The target is ribonuclease H from Mycolicibacterium smegmatis.

Target sequence: MSQDPVIIHTDGGCRPNPGPGGWGAVLRHREHVREMFGGEAAVTSNNRMELTAPIMALEALTRPVTVHLYTDSTYVRNGITKWVLGWERNGWMTAAKQPVKNVDLWQRLQAACARHQVEWFWVKGHSGIGDNELADELATRGLQEAVGLTTSSAGTSLR

Starting binder sequence: QESELERRGYRRAYRALRKELSEDEADDIMFRAAIDGRFSGAQESEVDRQASEFARAEIRAVRASR

The two are predicted to dock like this:
Amino acid sequence: MSQDPVIIHTDGGCRPNPGPGGWGAVLRHREHVREMFGGEAAVTSNNRMELTAPIMALEALTRPVTVHLYTDSTYVRNGITKWVLGWERNGWMTAAKQPVKNVDLWQRLQAACARHQVEWFWVKGHSGIGDNELADELATRGLQEAVGLTTSSAGTSLR
Amino acid sequence: QESELERRGYRRAYRALRKELSEDEADDIMFRAAIDGRFSGAQESEVDRQASEFARAEIRAVRASR
């Protein structure tokens, strides 16, 4: 039997931006579902969280598989479809000869994608795809846990 | 389509995991097992034992990781 794809929906963001952030991912394969999330209490950005979500989801896959990866991030879309090929060829520099932002995560994403057969699907936010909404909820939960652990006693870290 | 023996292996493993582990822990384990094709090609005489052994090993690994 041919292998069904792993369907991944991702989201990420910061409140405020820049500021603390969260990321979320929903992975589906046949009837099996895995929910992932995390957060960053230190200052980060929407773009970094939008990159982190697919990285973490892809890295969780222990064998090469076909992946259908959904994101509503225009930043990720532009990088994958327009920018990364040129950056690879010019050593990760902008036209103004400055280092590209988020090179660390772009390179990590490329490495994670290279282990699989990844097809990207670009969706509008709140387009009625339930797993996209769940990924957003997971990202919010990741952010809140990274900073919302403040509800513990004053002696407990909330970072 | 997955064989009935494969599905039987997954169901038996899941039930064993859930006796000791949370839904989130069991879902993670089962997702990885499905990706790996854990019970692909399983024989009827072995599938239940393989599922039980798999579940027990995973329960031990989870407990050891805390």
């Amino acid at each position: 039997m041919s292998q069904d794809p792993v369907i991944i929906h991702t989201d990420g963001g910061c409140r405020p931006n820049p500021g603390p952030g969260g990321w979320g991912a929903v992975l589906r394969h046949r009837e099996h579902v895995r929910e992932m999330f995390g957060g960053e209490a230190a200052v980060t950005s929407n773009n970094r969280m939008e990159l982190t979500a697919p990285i973490m989801a892809l890295e969780a896959l222990t064998r090469p598989v076909t992946v259908h990866l959904y994101t509503d991030s225009t930043y990720v879309r532009n990088g994958i479809t327009k920018w990364v090929l040129g950056w690879e060829r010019n050593g990760w520099m902008t036209a103004a000869k400055q280092p590209v932002k988020n090179v660390d995560l772009w390179q990590r994403l490329q490495a994670a994608c290279a282990r699989h057969q990844v097809e990207w699907f670009w969706v509008k936010g709140h387009s009625g795809i339930g797993d996209n909404e769940l990924a957003d909820e997971l990202a919010t939960r990741g952010l809140q846990e990274a900073v919302g652990l403040t509800t513990s006693s004053a002696g407990t870290s909330l970072r | 389509q997955e064989s009935e023996l494969e599905r039987r292996g997954y169901r038996r493993a899941y039930r064993a995991l859930r006796k000791e582990l949370s839904e989130d822990e069991a879902d993670d384990i089962m997702f990885r097992a499905a990706i790996d094709g854990r019970f692909s090609g399983a024989q009827e005489s072995e599938v239940d034992r393989q599922a039980s052994e798999f579940a027990r090993a995973e329960i031990r690994a989870v407990r050891a990781s805390r």

All structures and binding effects here are model predictions, and experiments might show something different.

The first mutant makes two replacements in helix 2 of the starting binder, which serves as the reference: D27->I and I35->Q. Binder D27 grazes target V33, and I35 rests against target H29. Predicted affinity is essentially unchanged, and neither replacement is kept. The mutant cannot be placed reliably on the target, so its contacts are unknown.

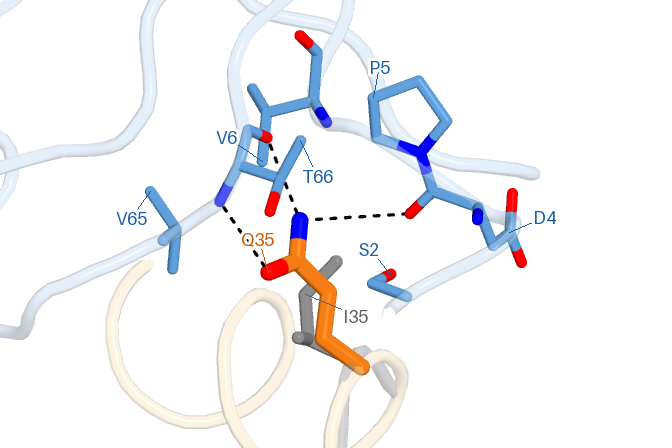
I35->Q near target V6 and V65, with the old binder overlaid on the new pose (old side chain gray, new one orange, target residues blue). Throughout, dashed lines are the polar contacts of just the one model drawn; a bond that most other predictions lack is treated as absent in the text.

R32->Q removes a positive charge from helix 2, at a position with no persistent target contact. The calculation shows no clear preference, and the reference stands. No dependable binding geometry emerges for this mutant.

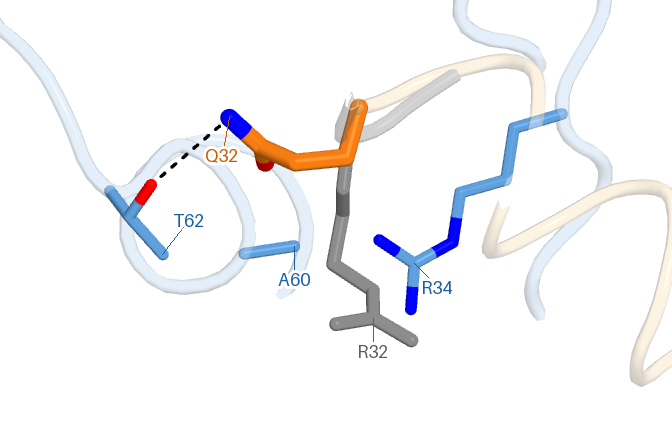
R32->Q with target R34, A60 and T62.

I35->H puts an imidazole in place of the branched hydrocarbon that lies against target H29. Predicted affinity decreases. The new pose is uncertain, but a plausible inference is that this site suits isoleucine better than a more polar ring.

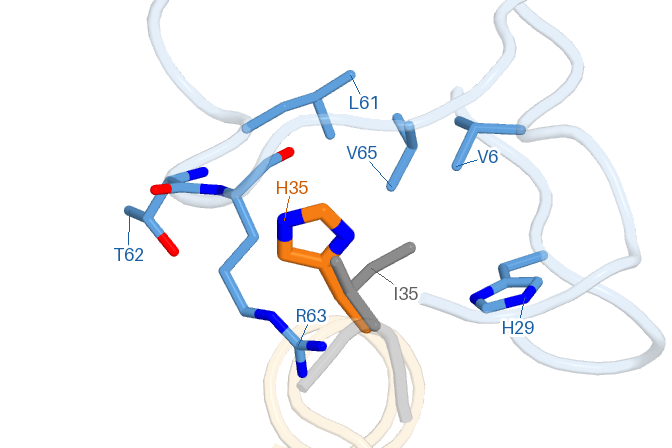
I35->H among target H29, L61, R63 and V65.

I29->G and M30->P alter neighbors in helix 2, where I29 has no stable target contact and M30 only brushes target H32. The pair is disfavored by the calculation. Its contacts cannot be assigned, although flexible glycine and proline, which lacks a backbone NH, could both destabilize the helix.

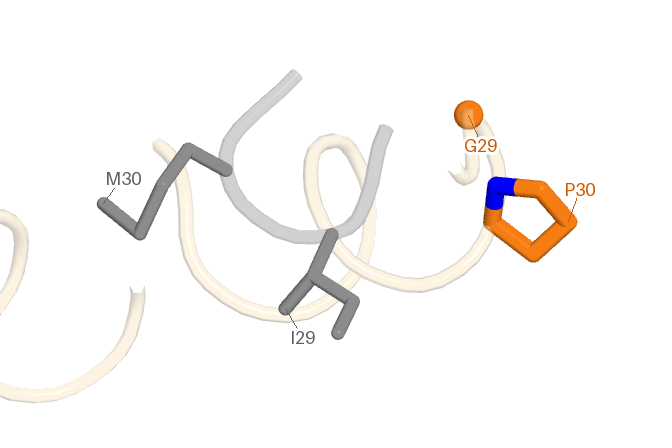
I29->G and M30->P, with the old binder overlaid on the new pose and no target residue near enough to draw.

I35->M is combined with D36->Y. Binder I35 touches target H29, while D36 hydrogen-bonds to target T62 and forms a salt bridge with target R63. Predicted affinity decreases, and no trustworthy pose is obtained. Tyrosine cannot preserve the salt bridge, but the methionine may also contribute.

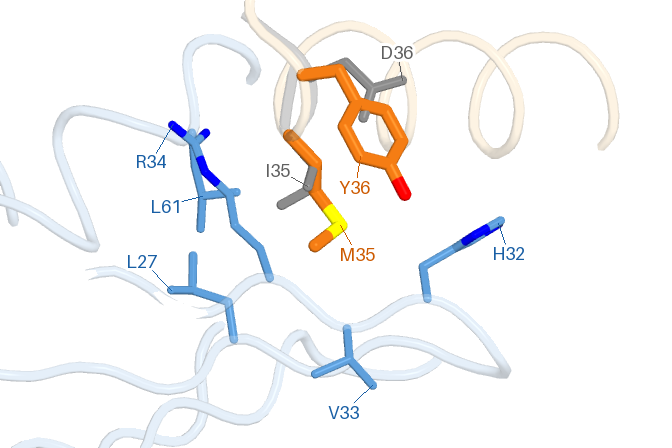
I35->M and D36->Y near target L27, H32, R34 and L61, with the old binder overlaid on the new pose.

D27->N and E58->Q convert two acids to amides. D27 lightly touches target V33, whereas E58, in helix 3, has no consistent partner on the target. The calculation favors this mutant, which becomes the reference. Neither amide adds contacts, but the binder shifts so that F31 reaches target L61 and the I35 backbone hydrogen-bonds to target R63. Reduced negative charge may allow this seating, though the two effects are not separated.

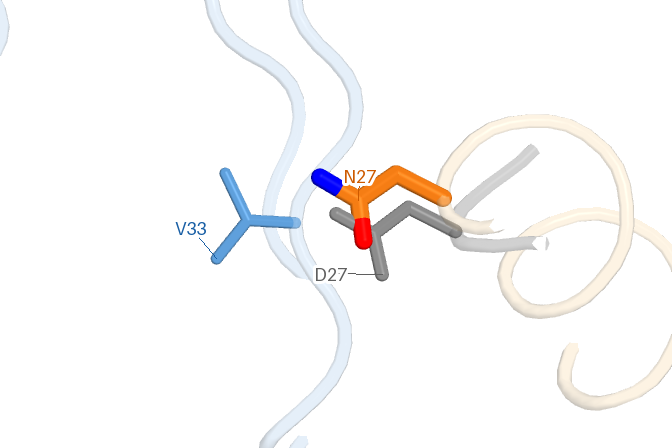
D27->N beside target V33.

N27->D and R32->Q together make helix 2 more negative. In the reference, N27 skims target V33, and R32 now lies near the similarly charged target R34. The mutant is disfavored by the calculation. Without a reliable pose, contacts cannot explain this, but any relief of repulsion at position 32 appears insufficient to offset the costs.

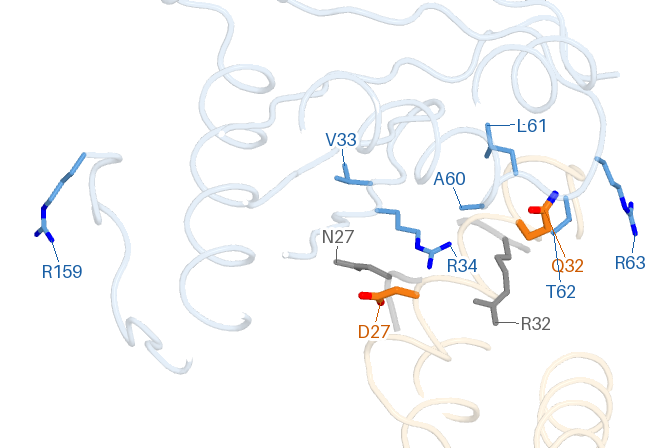
N27->D and R32->Q with target V33, R34, T62 and R63.

E2->D shortens an acid in the binder's N-terminal loop, and R7->Y changes a helix 1 residue that grazes target E31. E2 lies against target R30 and forms a salt bridge with it, despite also being near E31. Predicted affinity decreases sharply. The binding mode is unresolved; aspartate may reach R30 poorly, or losing arginine beside E31 may be costly.

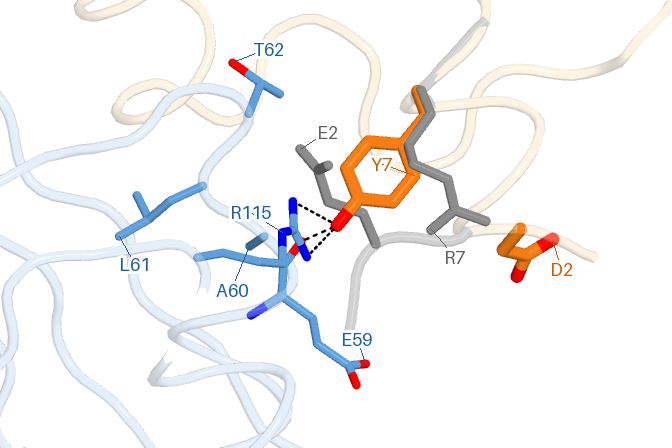
E2->D and R7->Y near target E59, T62 and R115, with the old binder overlaid on the new pose.

D24->R reverses the charge of a helix 2 residue that sits close to another acid, target E35. Predicted affinity increases, and R24 is carried forward in the reference. The arginine lies against target F37, although it also approaches the positive target R141. Removing the acid pairing and placing a long side chain on an aromatic ring probably outweigh that new repulsion.

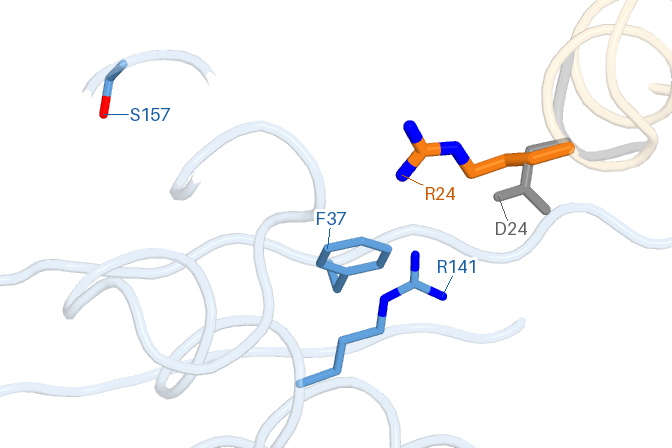
D24->R with target F37, R141 and S157.

D28->W and I35->Q replace, respectively, a salt-bridge partner of target R34 and the side chain resting on target H29. The calculation strongly disfavors the combination and yields no credible placement. Exchanging an ion pair for a bulky indole while making a nonpolar contact polar could disrupt both sites.

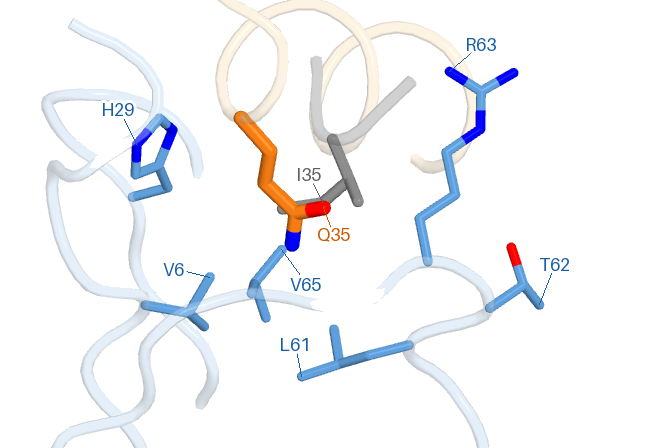
I35->Q among target H29, L61, R63 and V65.

R24->D and N27->D restore two starting acids, replacing the arginine on target F37 and the asparagine at the edge of target V33. A large decrease in predicted affinity follows. D24 forms a salt bridge with target R34, and D27 brushes target V33 and R34. Binder R7 gains contact with target E31, and R32 with target A60 and T62, but F31 loses target L61. The added contacts evidently do not compensate, perhaps because these acids alter how helix 2 sits.

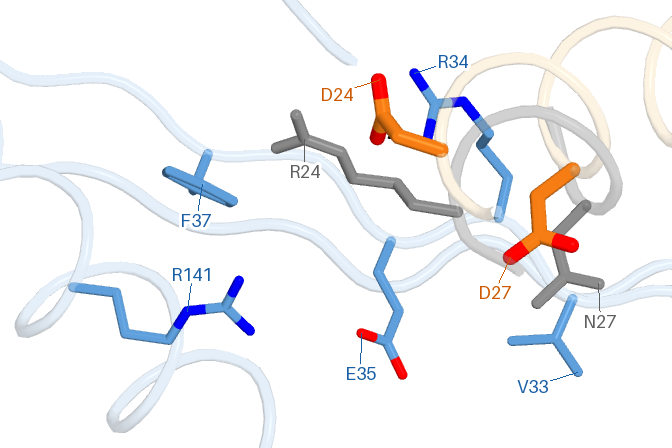
R24->D and N27->D with target V33, R34, E35 and F37.

Y14->K is paired with M30->I. Y14, in helix 1, makes no lasting target contact, and M30 has only a glancing one with target H32. The mutant is favored by the calculation, and both replacements enter the reference. K14 remains uninvolved, while I30 settles against target H32, E2 hydrogen-bonds to the same histidine, and R7 meets target E31. Closer packing around H32 is a likely reason, although K14 could contribute indirectly.

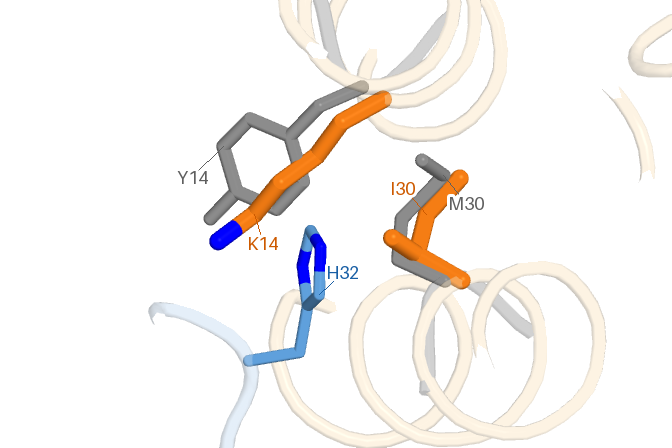
M30->I and Y14->K, shown with target H32.

E2->S and D28->Q neutralize the binder's salt-bridge partners for target R30 and R34; E2 also hydrogen-bonds to target H32. Predicted affinity decreases. S2 has no regular contact, while Q28 stays against R34 and hydrogen-bonds to target S157. Salt bridges appear from binder E6 to target R30 and from binder R7 to target E31, but they seem to be inadequate substitutes.

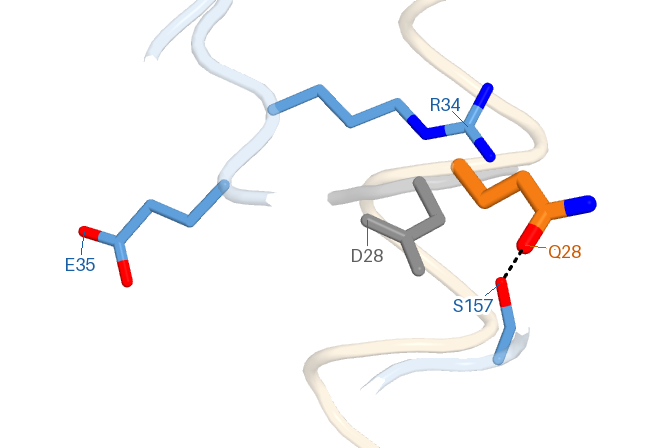
D28->Q with target R34, E35 and S157.

R11->E reverses a charge in helix 1, at a residue with no sustained target contact. Predicted affinity stays about level, and R11 is retained. E11 is likewise unengaged, which may explain the tolerance, even though R7 leaves target E31 and the I35 backbone loses its hydrogen bond to target R63.

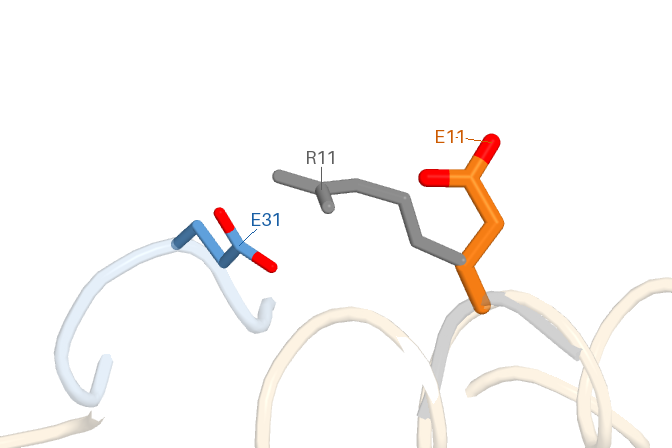
R11->E, shown with target E31.

N27->D, at the margin of target V33, is combined with Q50->A, at a helix 3 position that does not engage the target. The calculation disfavors this mutant. Contacts at both positions are unchanged, and a new hydrogen bond from the binder Q1 backbone to target D4 does not explain the result. Every mutant restoring D27 has fared worse, suggesting a charge penalty, although none isolates it.

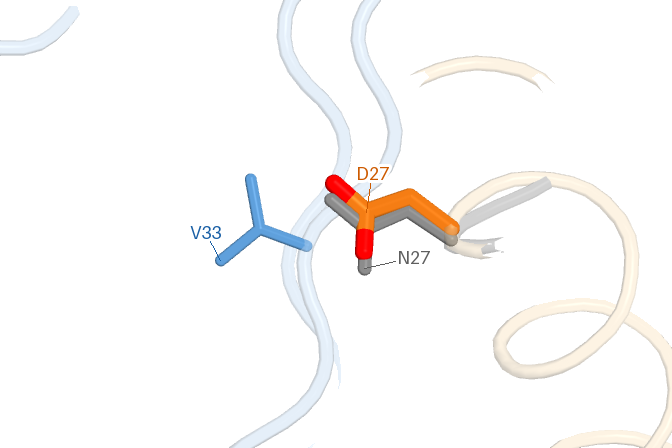
N27->D beside target V33.

R32->N removes the positive charge near target R34, while A55->V enlarges a helix 3 residue outside the interface. There is no appreciable change in predicted affinity, so the reference stands. N32 hydrogen-bonds to target R34 and touches target T62, R24 bonds to the backbone of target E35, and V55 remains out of contact. The new hydrogen bonds may merely replace ones made with water.

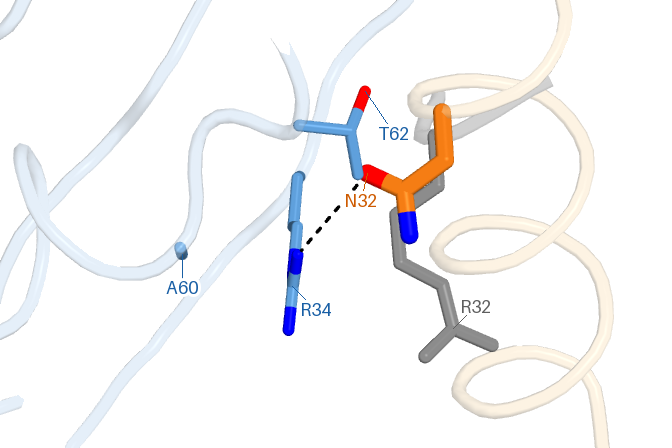
R32->N with target R34, A60 and T62.

R32->Q is made alone in this reference, again replacing the arginine near target R34. Predicted affinity probably decreases, and the replacement is not kept. Q32 hydrogen-bonds to target T62, R7 forms a salt bridge with target E31, and R24 contacts target A154 and G155. These gains do not account for the outcome.

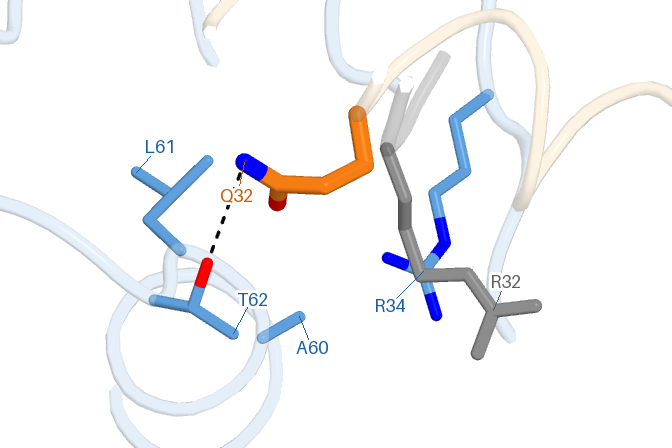
R32->Q with target R34, A60, L61 and T62.

The best design overall carries Y14->K, D24->R, D27->N, M30->I and E58->Q. The calculation strongly favors it over the start, and its interface is modelled with moderate confidence.

Final binder sequence: QESELERRGYRRAKRALRKELSEREANDIIFRAAIDGRFSGAQESEVDRQASEFARAQIRAVRASR

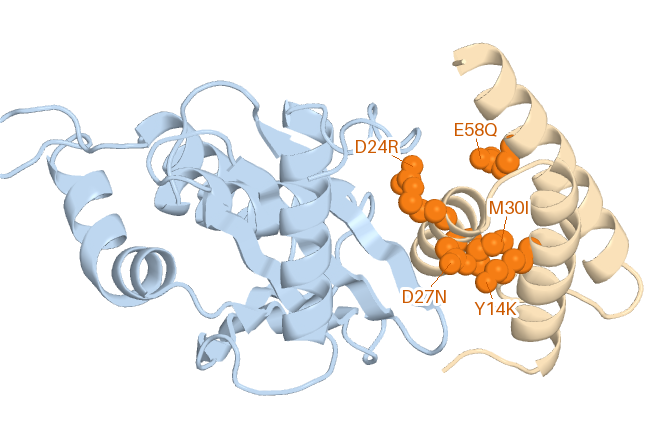
The final complex, with the target pale blue, the binder pale orange and side chains that differ from the start as orange spheres.

The predictions favor a binder that lays a nonpolar helical face against the target's strands and the adjoining loop. Aromatic F31 is central, contacting target L27, R28, H29, H32, V33, R34 and L61, although it is never varied. Binder Y10, I30 and A34 surround target H32. I35 lies against target H29, L61 and R63, and no mutant replacing it improves on the reference.

Around this core, the predictions favor acids that face target arginines, with E2 at R30 and D28 at R34, together with D36 hydrogen-bonding to target T62. Support for these acids comes from contacts and double replacements only. Arginine is preferred to aspartate at position 24, though its contact with target F37 is not evident in the final model, and neutral asparagine appears preferable at 27. The calculations argue against acids at 24 and 27, helix-breaking residues at 29 and 30, and giving up the salt bridges at 2 and 28. Amides at 32 can add hydrogen bonds, but they bring no gain in predicted affinity.